# Nanobody substitutions against molybdopterin converting factor subunit 1

The target is molybdopterin converting factor subunit 1 from an unclassified Acidocella.

Target sequence: MRANAMQVLYFAWLRERIGKSAEELELPPGITTPAGLIAWLRTRGPGYEAAFIEDAKIRCAIDQEFQPLDATLDGAKEIAFFPPMTGG

Starting nanobody, numbered sequentially like the target: QVQLQESGGGLVQAGGSLRLSCAASGTIFSDYGYGWYRQAPGKQREWVAGITRSGRPAYADFVKGRFTISRDNAKNTVFLQMNSLKPEDTAVYYCNRGTVTGSPYKDPWGKGTQVTVSS

Co-folded model of the target and the binder:
């Protein structure tokens, strides 16, 4: 059976704080949005907690399309997390 | 290695409350986040709630404000206060420690504590 894993990518200072640029995760049932995924990841370890300390500083792309943090993850193969565009 | 022991389950009528405890030993409790999970017969184990090492809570959508996770570092214990219980909350509840890398849950699951909610 193929693993029902999602590819998760981390960029910029998220990558630095988490200590990896990518990983494959099997999401527990009940995690349906990027905001939910972030909340769960925070509890996985101090790197994730430090990276995801403020939702307002996090943007995501689901399957290479920018999406809000309350978008659905249903059917998604990949999500990328990165900081907002430069402040100016 | 780490040992996590769940307790506080029981039989309760719908609308009732239970407080689950997860006592940790063999670890530096304050260094980790923790989570509660549940598994009903024939279903996959699902995430219920989590708490970071700094005490920030997180909840699965189905919780809808009915459960509160907390931790007491002095007692090496994580709690799950469950209110407004429904029959669909019937399950064995497990706690588990987060990992540094977000790897699959490497610590063995404990025996859990049974929560049964009757109508």

All structures and binding outcomes here are computed, with no measurements behind them.

## 1. G102K

The binder's Gly102, in CDR3, makes a backbone hydrogen bond to target Arg44. How would affinity compare with G102K as the only change?

Predicted affinity is far lower, so the start remains the working design. No reliable pose emerges; a long, positive side chain may be unwelcome beside Arg44.

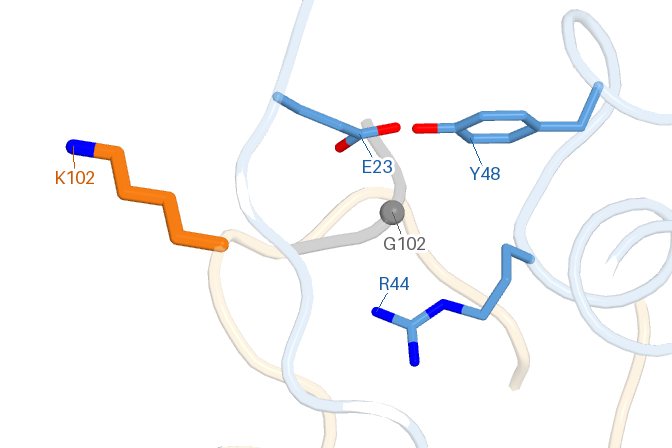
G102K overlaid on the earlier pose near Glu23, Arg44 and Tyr48, with the old side chain gray, the new orange and target residues blue. These views use one predicted model apiece and draw its polar contacts as dashes; a bond that most other predictions lack is treated as absent in the text.

## 2. T101Q

CDR3's Thr101 has no consistent target contact. Does T101Q bind less well than the working design?

Yes, it is predicted to bind less well and is dropped. Its pose is uncertain, though glutamine may be too long for this spot.

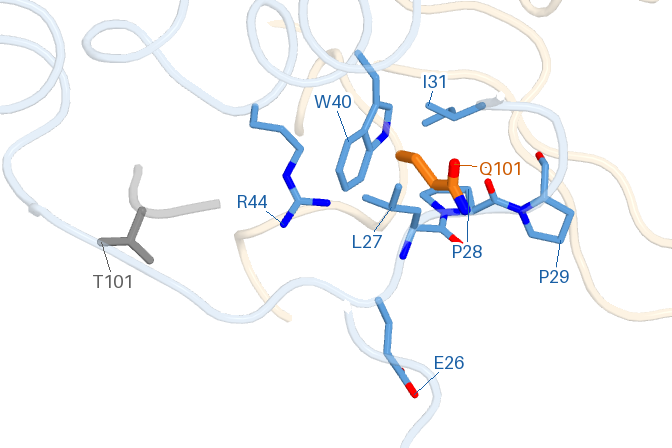
T101Q overlaid on the earlier pose near target Glu26, Pro28, Trp40 and Arg44.

## 3. I51Q/G102E/P104Y

CDR2's Ile51 grazes target Thr43, Gly102 bonds to target Arg44, and CDR3's Pro104 has no lasting contact. Is it true that I51Q/G102E/P104Y binds more poorly?

Yes, far more poorly in the prediction, with no dependable pose, and it is discarded. No single substitution can be blamed, although both charges have now accompanied losses at 102.

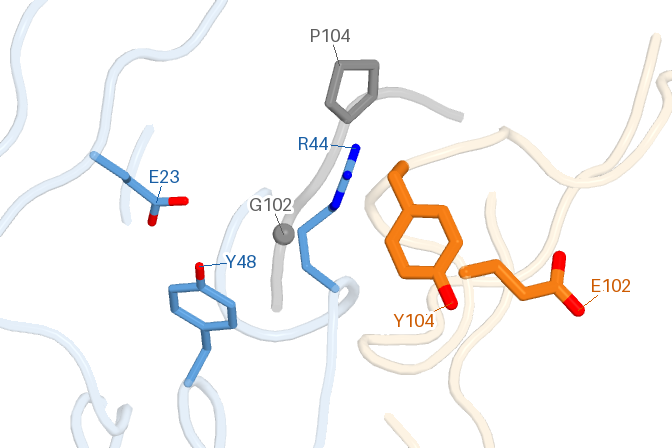
G102E/P104Y overlaid on the earlier pose near target Glu23, Arg44 and Tyr48.

## 4. V100P

CDR3's Val100 lightly touches target Arg44 and Tyr48. Where should V100P rank against the working design?

Far above it in predicted binding, so it becomes the working design. Pro100 touches the same residues just as lightly, but the binder's Thr99 gains another backbone hydrogen bond to Arg44. Proline's ring restricts the backbone and probably holds the loop in a suitable shape.

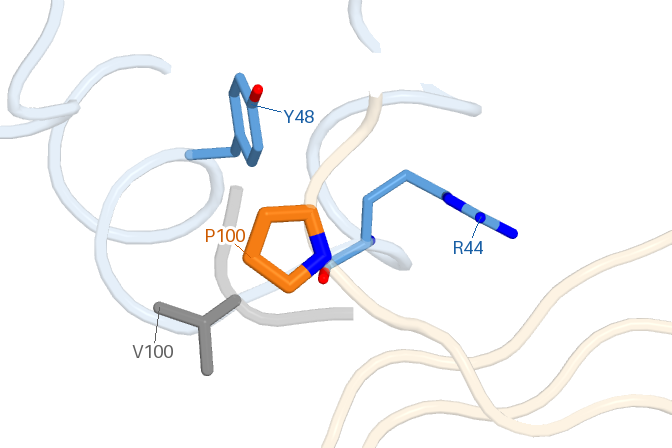
V100P beside target Arg44 and Tyr48.

## 5. T101S

The binder's Thr101 now hydrogen-bonds to target Lys20, Glu23 and Tyr48 and rests against Leu25 and Trp40. How would affinity change with T101S alone?

Predicted affinity is higher, and Ser101 is kept. It only brushes target Leu25 and Arg44, while binder framework Tyr37 gains packing against target Pro28. Shedding a methyl group may let the binder settle better, consistent with the longer glutamine's result.

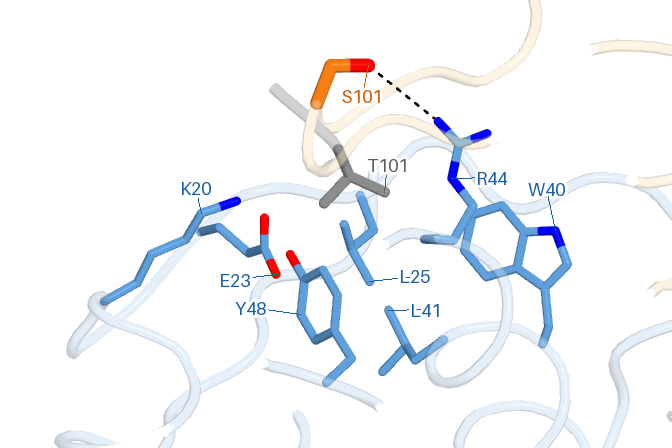
T101S among target Lys20, Glu23, Leu25, Trp40, Arg44 and Tyr48.

## 6. G33R/Y34R/R56L

CDR1's Gly33 and Tyr34 skim target Thr43. CDR2's Arg56 lies against target Arg42, despite their like charges, and hydrogen-bonds to the target's Ile53 backbone. Does G33R/Y34R/R56L bind less well?

Yes, predicted binding is much weaker, and the set is dropped. No convincing pose forms. Leucine cannot make that side-chain hydrogen bond, and the new arginines may crowd an already positive helix.

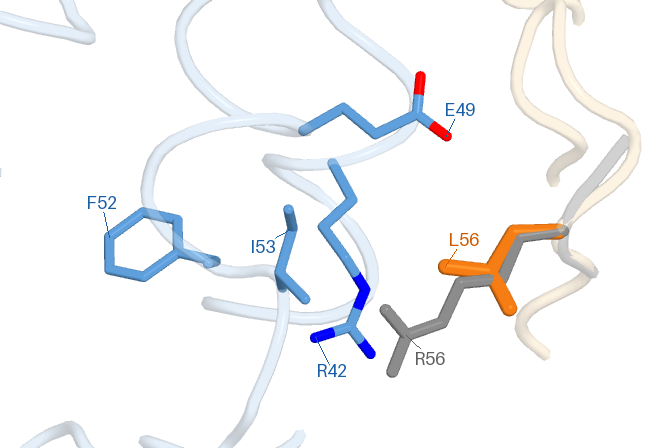
R56L overlaid on the earlier pose near target Arg42, Glu49 and Ile53.

## 7. T52R/T99S/D107T

CDR2's Thr52 contacts target Arg42 and Thr43 and hydrogen-bonds to Glu49. In CDR3, Thr99 makes backbone bonds to target Arg44, and Asp107 forms a salt bridge with it. Is T52R/T99S/D107T a poorer binder?

Yes, much poorer by prediction, and it is set aside without a reliable pose. Added bulk at 52 and the missing negative charge at 107 are both plausible causes.

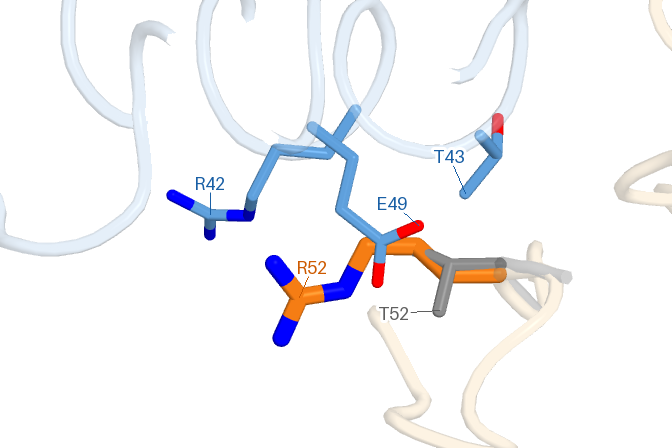
T52R overlaid on the earlier pose near target Arg42, Thr43 and Glu49.

## 8. R53S/T99S/S103N

CDR2's Arg53 grazes target Pro46 and Glu49, Thr99 bonds to target Arg44, and CDR3's Ser103 hydrogen-bonds to target Glu26. How does R53S/T99S/S103N rank?

Above the working design in predicted binding, so all three are carried forward. Ser53 brushes Glu49, Ser99 retains the Arg44 bonds, and Asn103 packs against Glu26. These contacts do not explain the gain or single out its source.

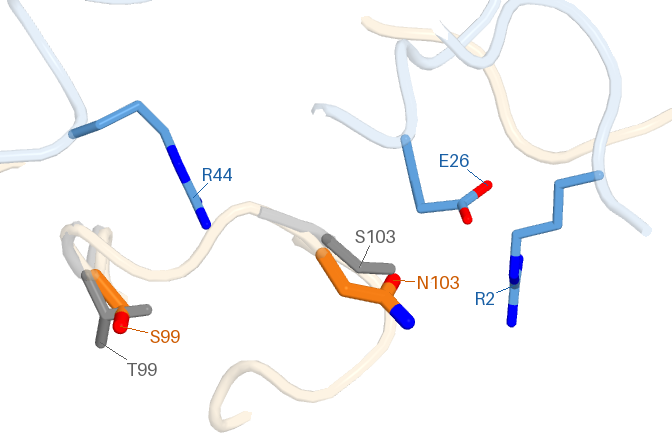
S103N/T99S with target Arg2, Glu26 and Arg44.

## 9. S99H

The binder's Ser99 holds target Arg44 through backbone hydrogen bonds. What would S99H alone do to affinity?

Predicted affinity falls sharply, so serine stays. His99 hardly reaches Arg44, binder Ser101 loses its bond to that residue, and binder Gly102 and Asn103 lose contacts with target Glu26. The ring probably displaces the loop: even backbone contacts depend on a side chain that fits.

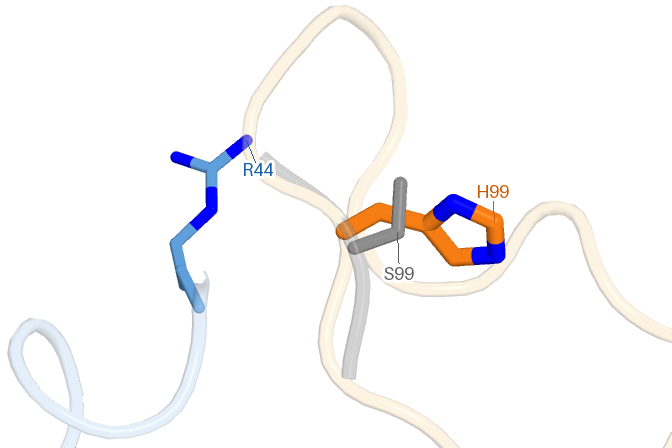
S99H beside target Arg44.

## 10. T52N/G98T/Y105H

The binder's Thr52 contacts target Arg42, Thr43 and Glu49. In CDR3, Gly98 skims target Thr43 and Arg44, and Tyr105 skims target Arg2 and Glu26. Does T52N/G98T/Y105H bind less well?

Yes, predicted binding is weaker, and none is kept. Asn52 bonds to Arg42's backbone instead of Glu49, Thr98 meets target Trp40 and Arg44, and His105 meets target Pro28. The pose shifts, with framework Tyr37 and Arg45 replacing Gln44 and Glu46 against target Pro29. The new contacts apparently fail to repay those lost.

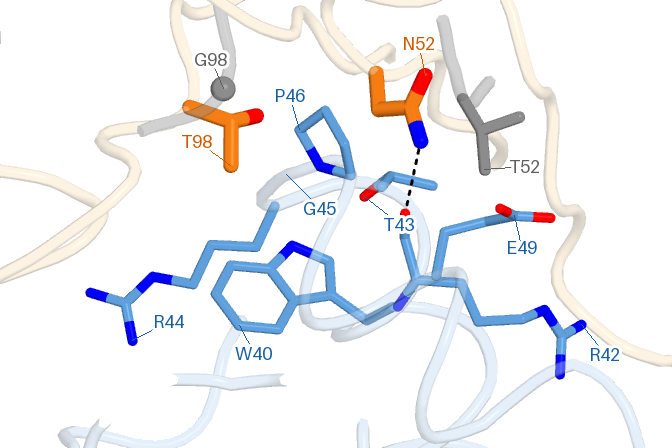
T52N/G98T near target Trp40, Arg42, Thr43, Arg44 and Glu49.

## 11. S99F/P100I/S101D

The binder's Ser99 and Ser101 make backbone bonds to target Arg44, and Pro100 now makes them to target Lys20 and Tyr48. Is it true that S99F/P100I/S101D weakens binding?

Yes, greatly in the prediction, and it is discarded. No credible pose remains. A ring at 99, a less constrained backbone at 100 and a charge at 101 could each disturb the loop.

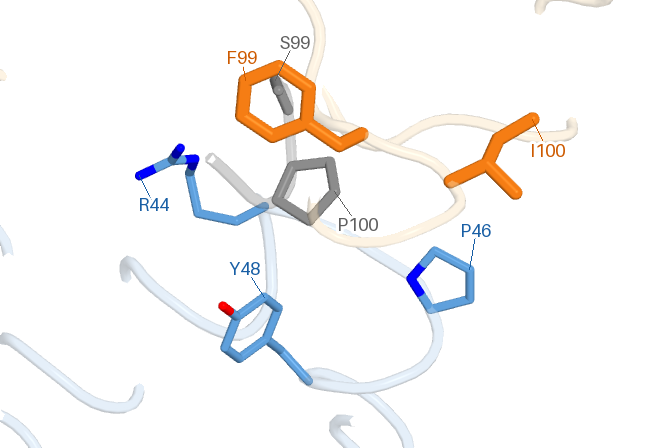
S99F/P100I near target Arg44, Pro46 and Tyr48.

## 12. P104E

The binder's Pro104 now nestles against target Glu26, Pro28 and Trp40. Where does P104E rank?

Far below the working design in predicted binding, so proline stays. Glu104 forms a salt bridge with target Arg44, but the binder loses its Ser101 bond to Arg44, its Gly102 bond to Glu26 and its framework Ala60 contact with target Gly30. Proline's nonpolar surface and stiffness seem to matter more than the charge pair.

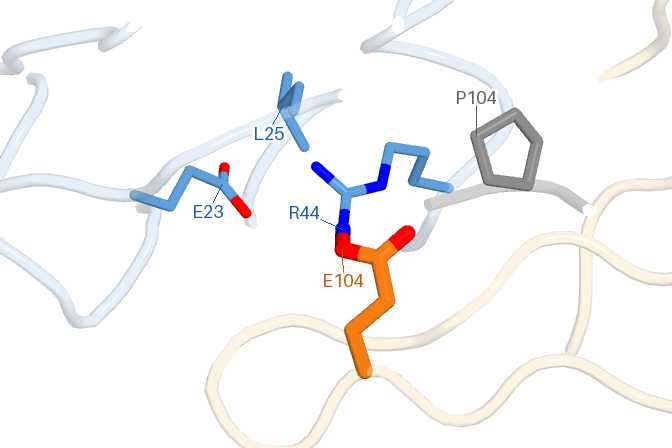
P104E near target Glu23, Leu25 and Arg44, with the old binder overlaid on the new pose.

## 13. G102H/N103R/Y105E

The binder's Gly102 pairs backbone to backbone with target Glu26, Asn103 rests on Glu26, and Tyr105 grazes it and target Arg2. How would affinity compare after G102H/N103R/Y105E?

Predicted affinity is lower, and the working design stands. His102 makes a backbone bond to target Arg44 instead. Arg103 forms a salt bridge with target Glu24 but approaches positive Arg2, while Glu105 approaches negative Glu26. Binder Ser101 and Pro104 also lose contacts, so repulsion and loop rearrangement may both contribute.

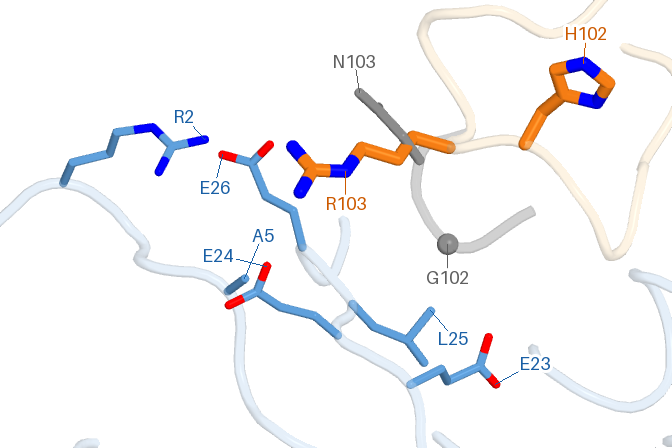
N103R/G102H near target Arg2, Glu24, Leu25 and Glu26.

## 14. S54T

CDR2's Ser54 hydrogen-bonds to target Glu49. Does S54T bind less well?

No, it is predicted to bind about as well, and serine is retained. Thr54 preserves the bond and adds packing on Glu49, suggesting that the shared hydroxyl is what counts.

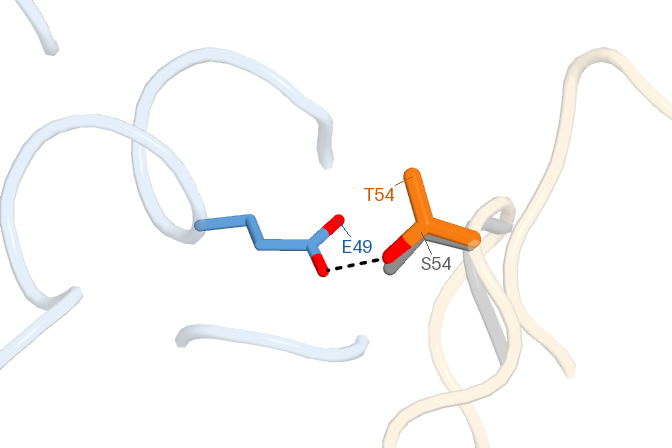
S54T beside target Glu49.

## 15. Y105T

The binder's Tyr105 makes only glancing contact with target Arg2 and Glu26. Is Y105T the poorer binder?

Yes, according to the prediction, so tyrosine stays. Thr105 has no stable contact, binder Ser101 loses its bond to target Arg44, and binder Gly102 and Pro104 lose contacts with Glu26. Tyrosine may support the loop's shape more than it grips the target.

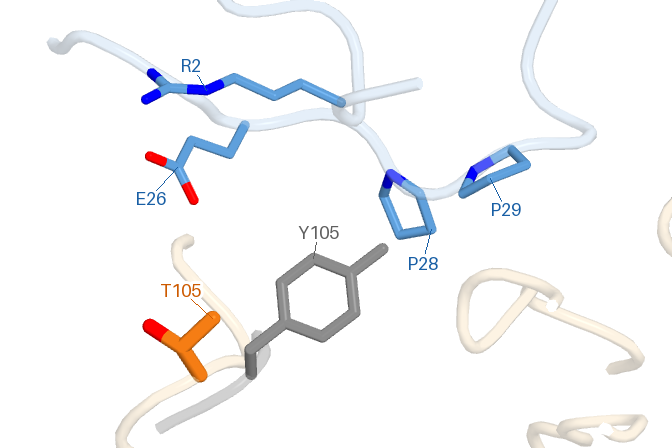
Y105T near target Arg2, Glu26 and Pro28.

## 16. S99T

The binder's Ser99 makes backbone bonds to target Arg44. How does S99T, restoring the original residue, rank?

Level with the working design in predicted binding, and Ser99 remains. Thr99 keeps one Arg44 bond, while binder Pro100 loses its bond to target Tyr48. Either small hydroxyl residue seems to fit, so T99S probably did not drive trial 8's gain.

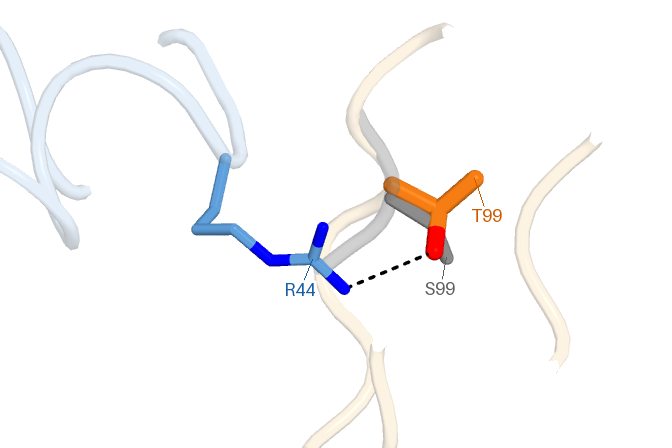
S99T beside target Arg44.

## 17. S53Y

The binder's Ser53 just reaches target Glu49. How would affinity compare with S53Y alone?

Predicted affinity is roughly unchanged, so serine is kept. Tyr53 packs against target Pro46 and Glu49 without clear benefit, suggesting a roomy position that contributes little.

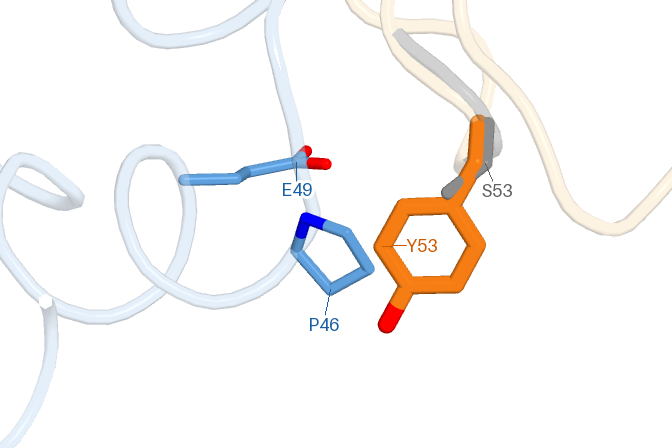
S53Y beside target Pro46 and Glu49.

## What does this target want from a binder?

The best design carries R53S/T99S/V100P/T101S/S103N and is predicted to bind far better than the start, with a confidently modelled interface.

Final sequence: QVQLQESGGGLVQAGGSLRLSCAASGTIFSDYGYGWYRQAPGKQREWVAGITSSGRPAYADFVKGRFTISRDNAKNTVFLQMNSLKPEDTAVYYCNRGSPSGNPYKDPWGKGTQVTVSS

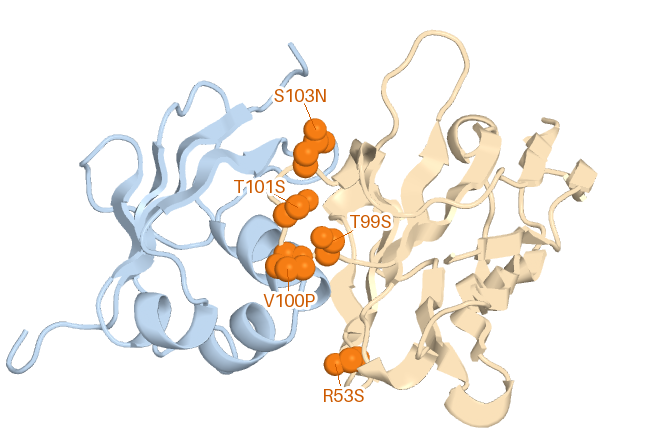
The final complex, with the target pale blue, the binder pale orange and side chains that differ from the start as orange spheres.

The predictions favor a well-shaped CDR3 whose backbone bonds to target Arg44, Glu26, Lys20 and Tyr48. That means serine or threonine at binder position 99, proline at 100 and 104, serine at 101, glycine at 102 and tyrosine at 105. Asn103 rests on target Glu26 and Asp107 pairs with Arg44, though neither was tested alone.

In CDR2, the favored designs present hydroxyls at 52 and 54 to target Glu49 and keep Arg56 against target Arg42 and Ile53, while 53 accepts serine or tyrosine. Framework Tyr37, Gln44, Glu46, Trp47 and Ala60 cover the target's Pro28–Ile31 loop and Trp40, and were never varied.

The predictions disfavor rings at 99, longer or charged side chains at 101 and 102, and a new salt bridge bought at the expense of the loop's backbone bonds and packing.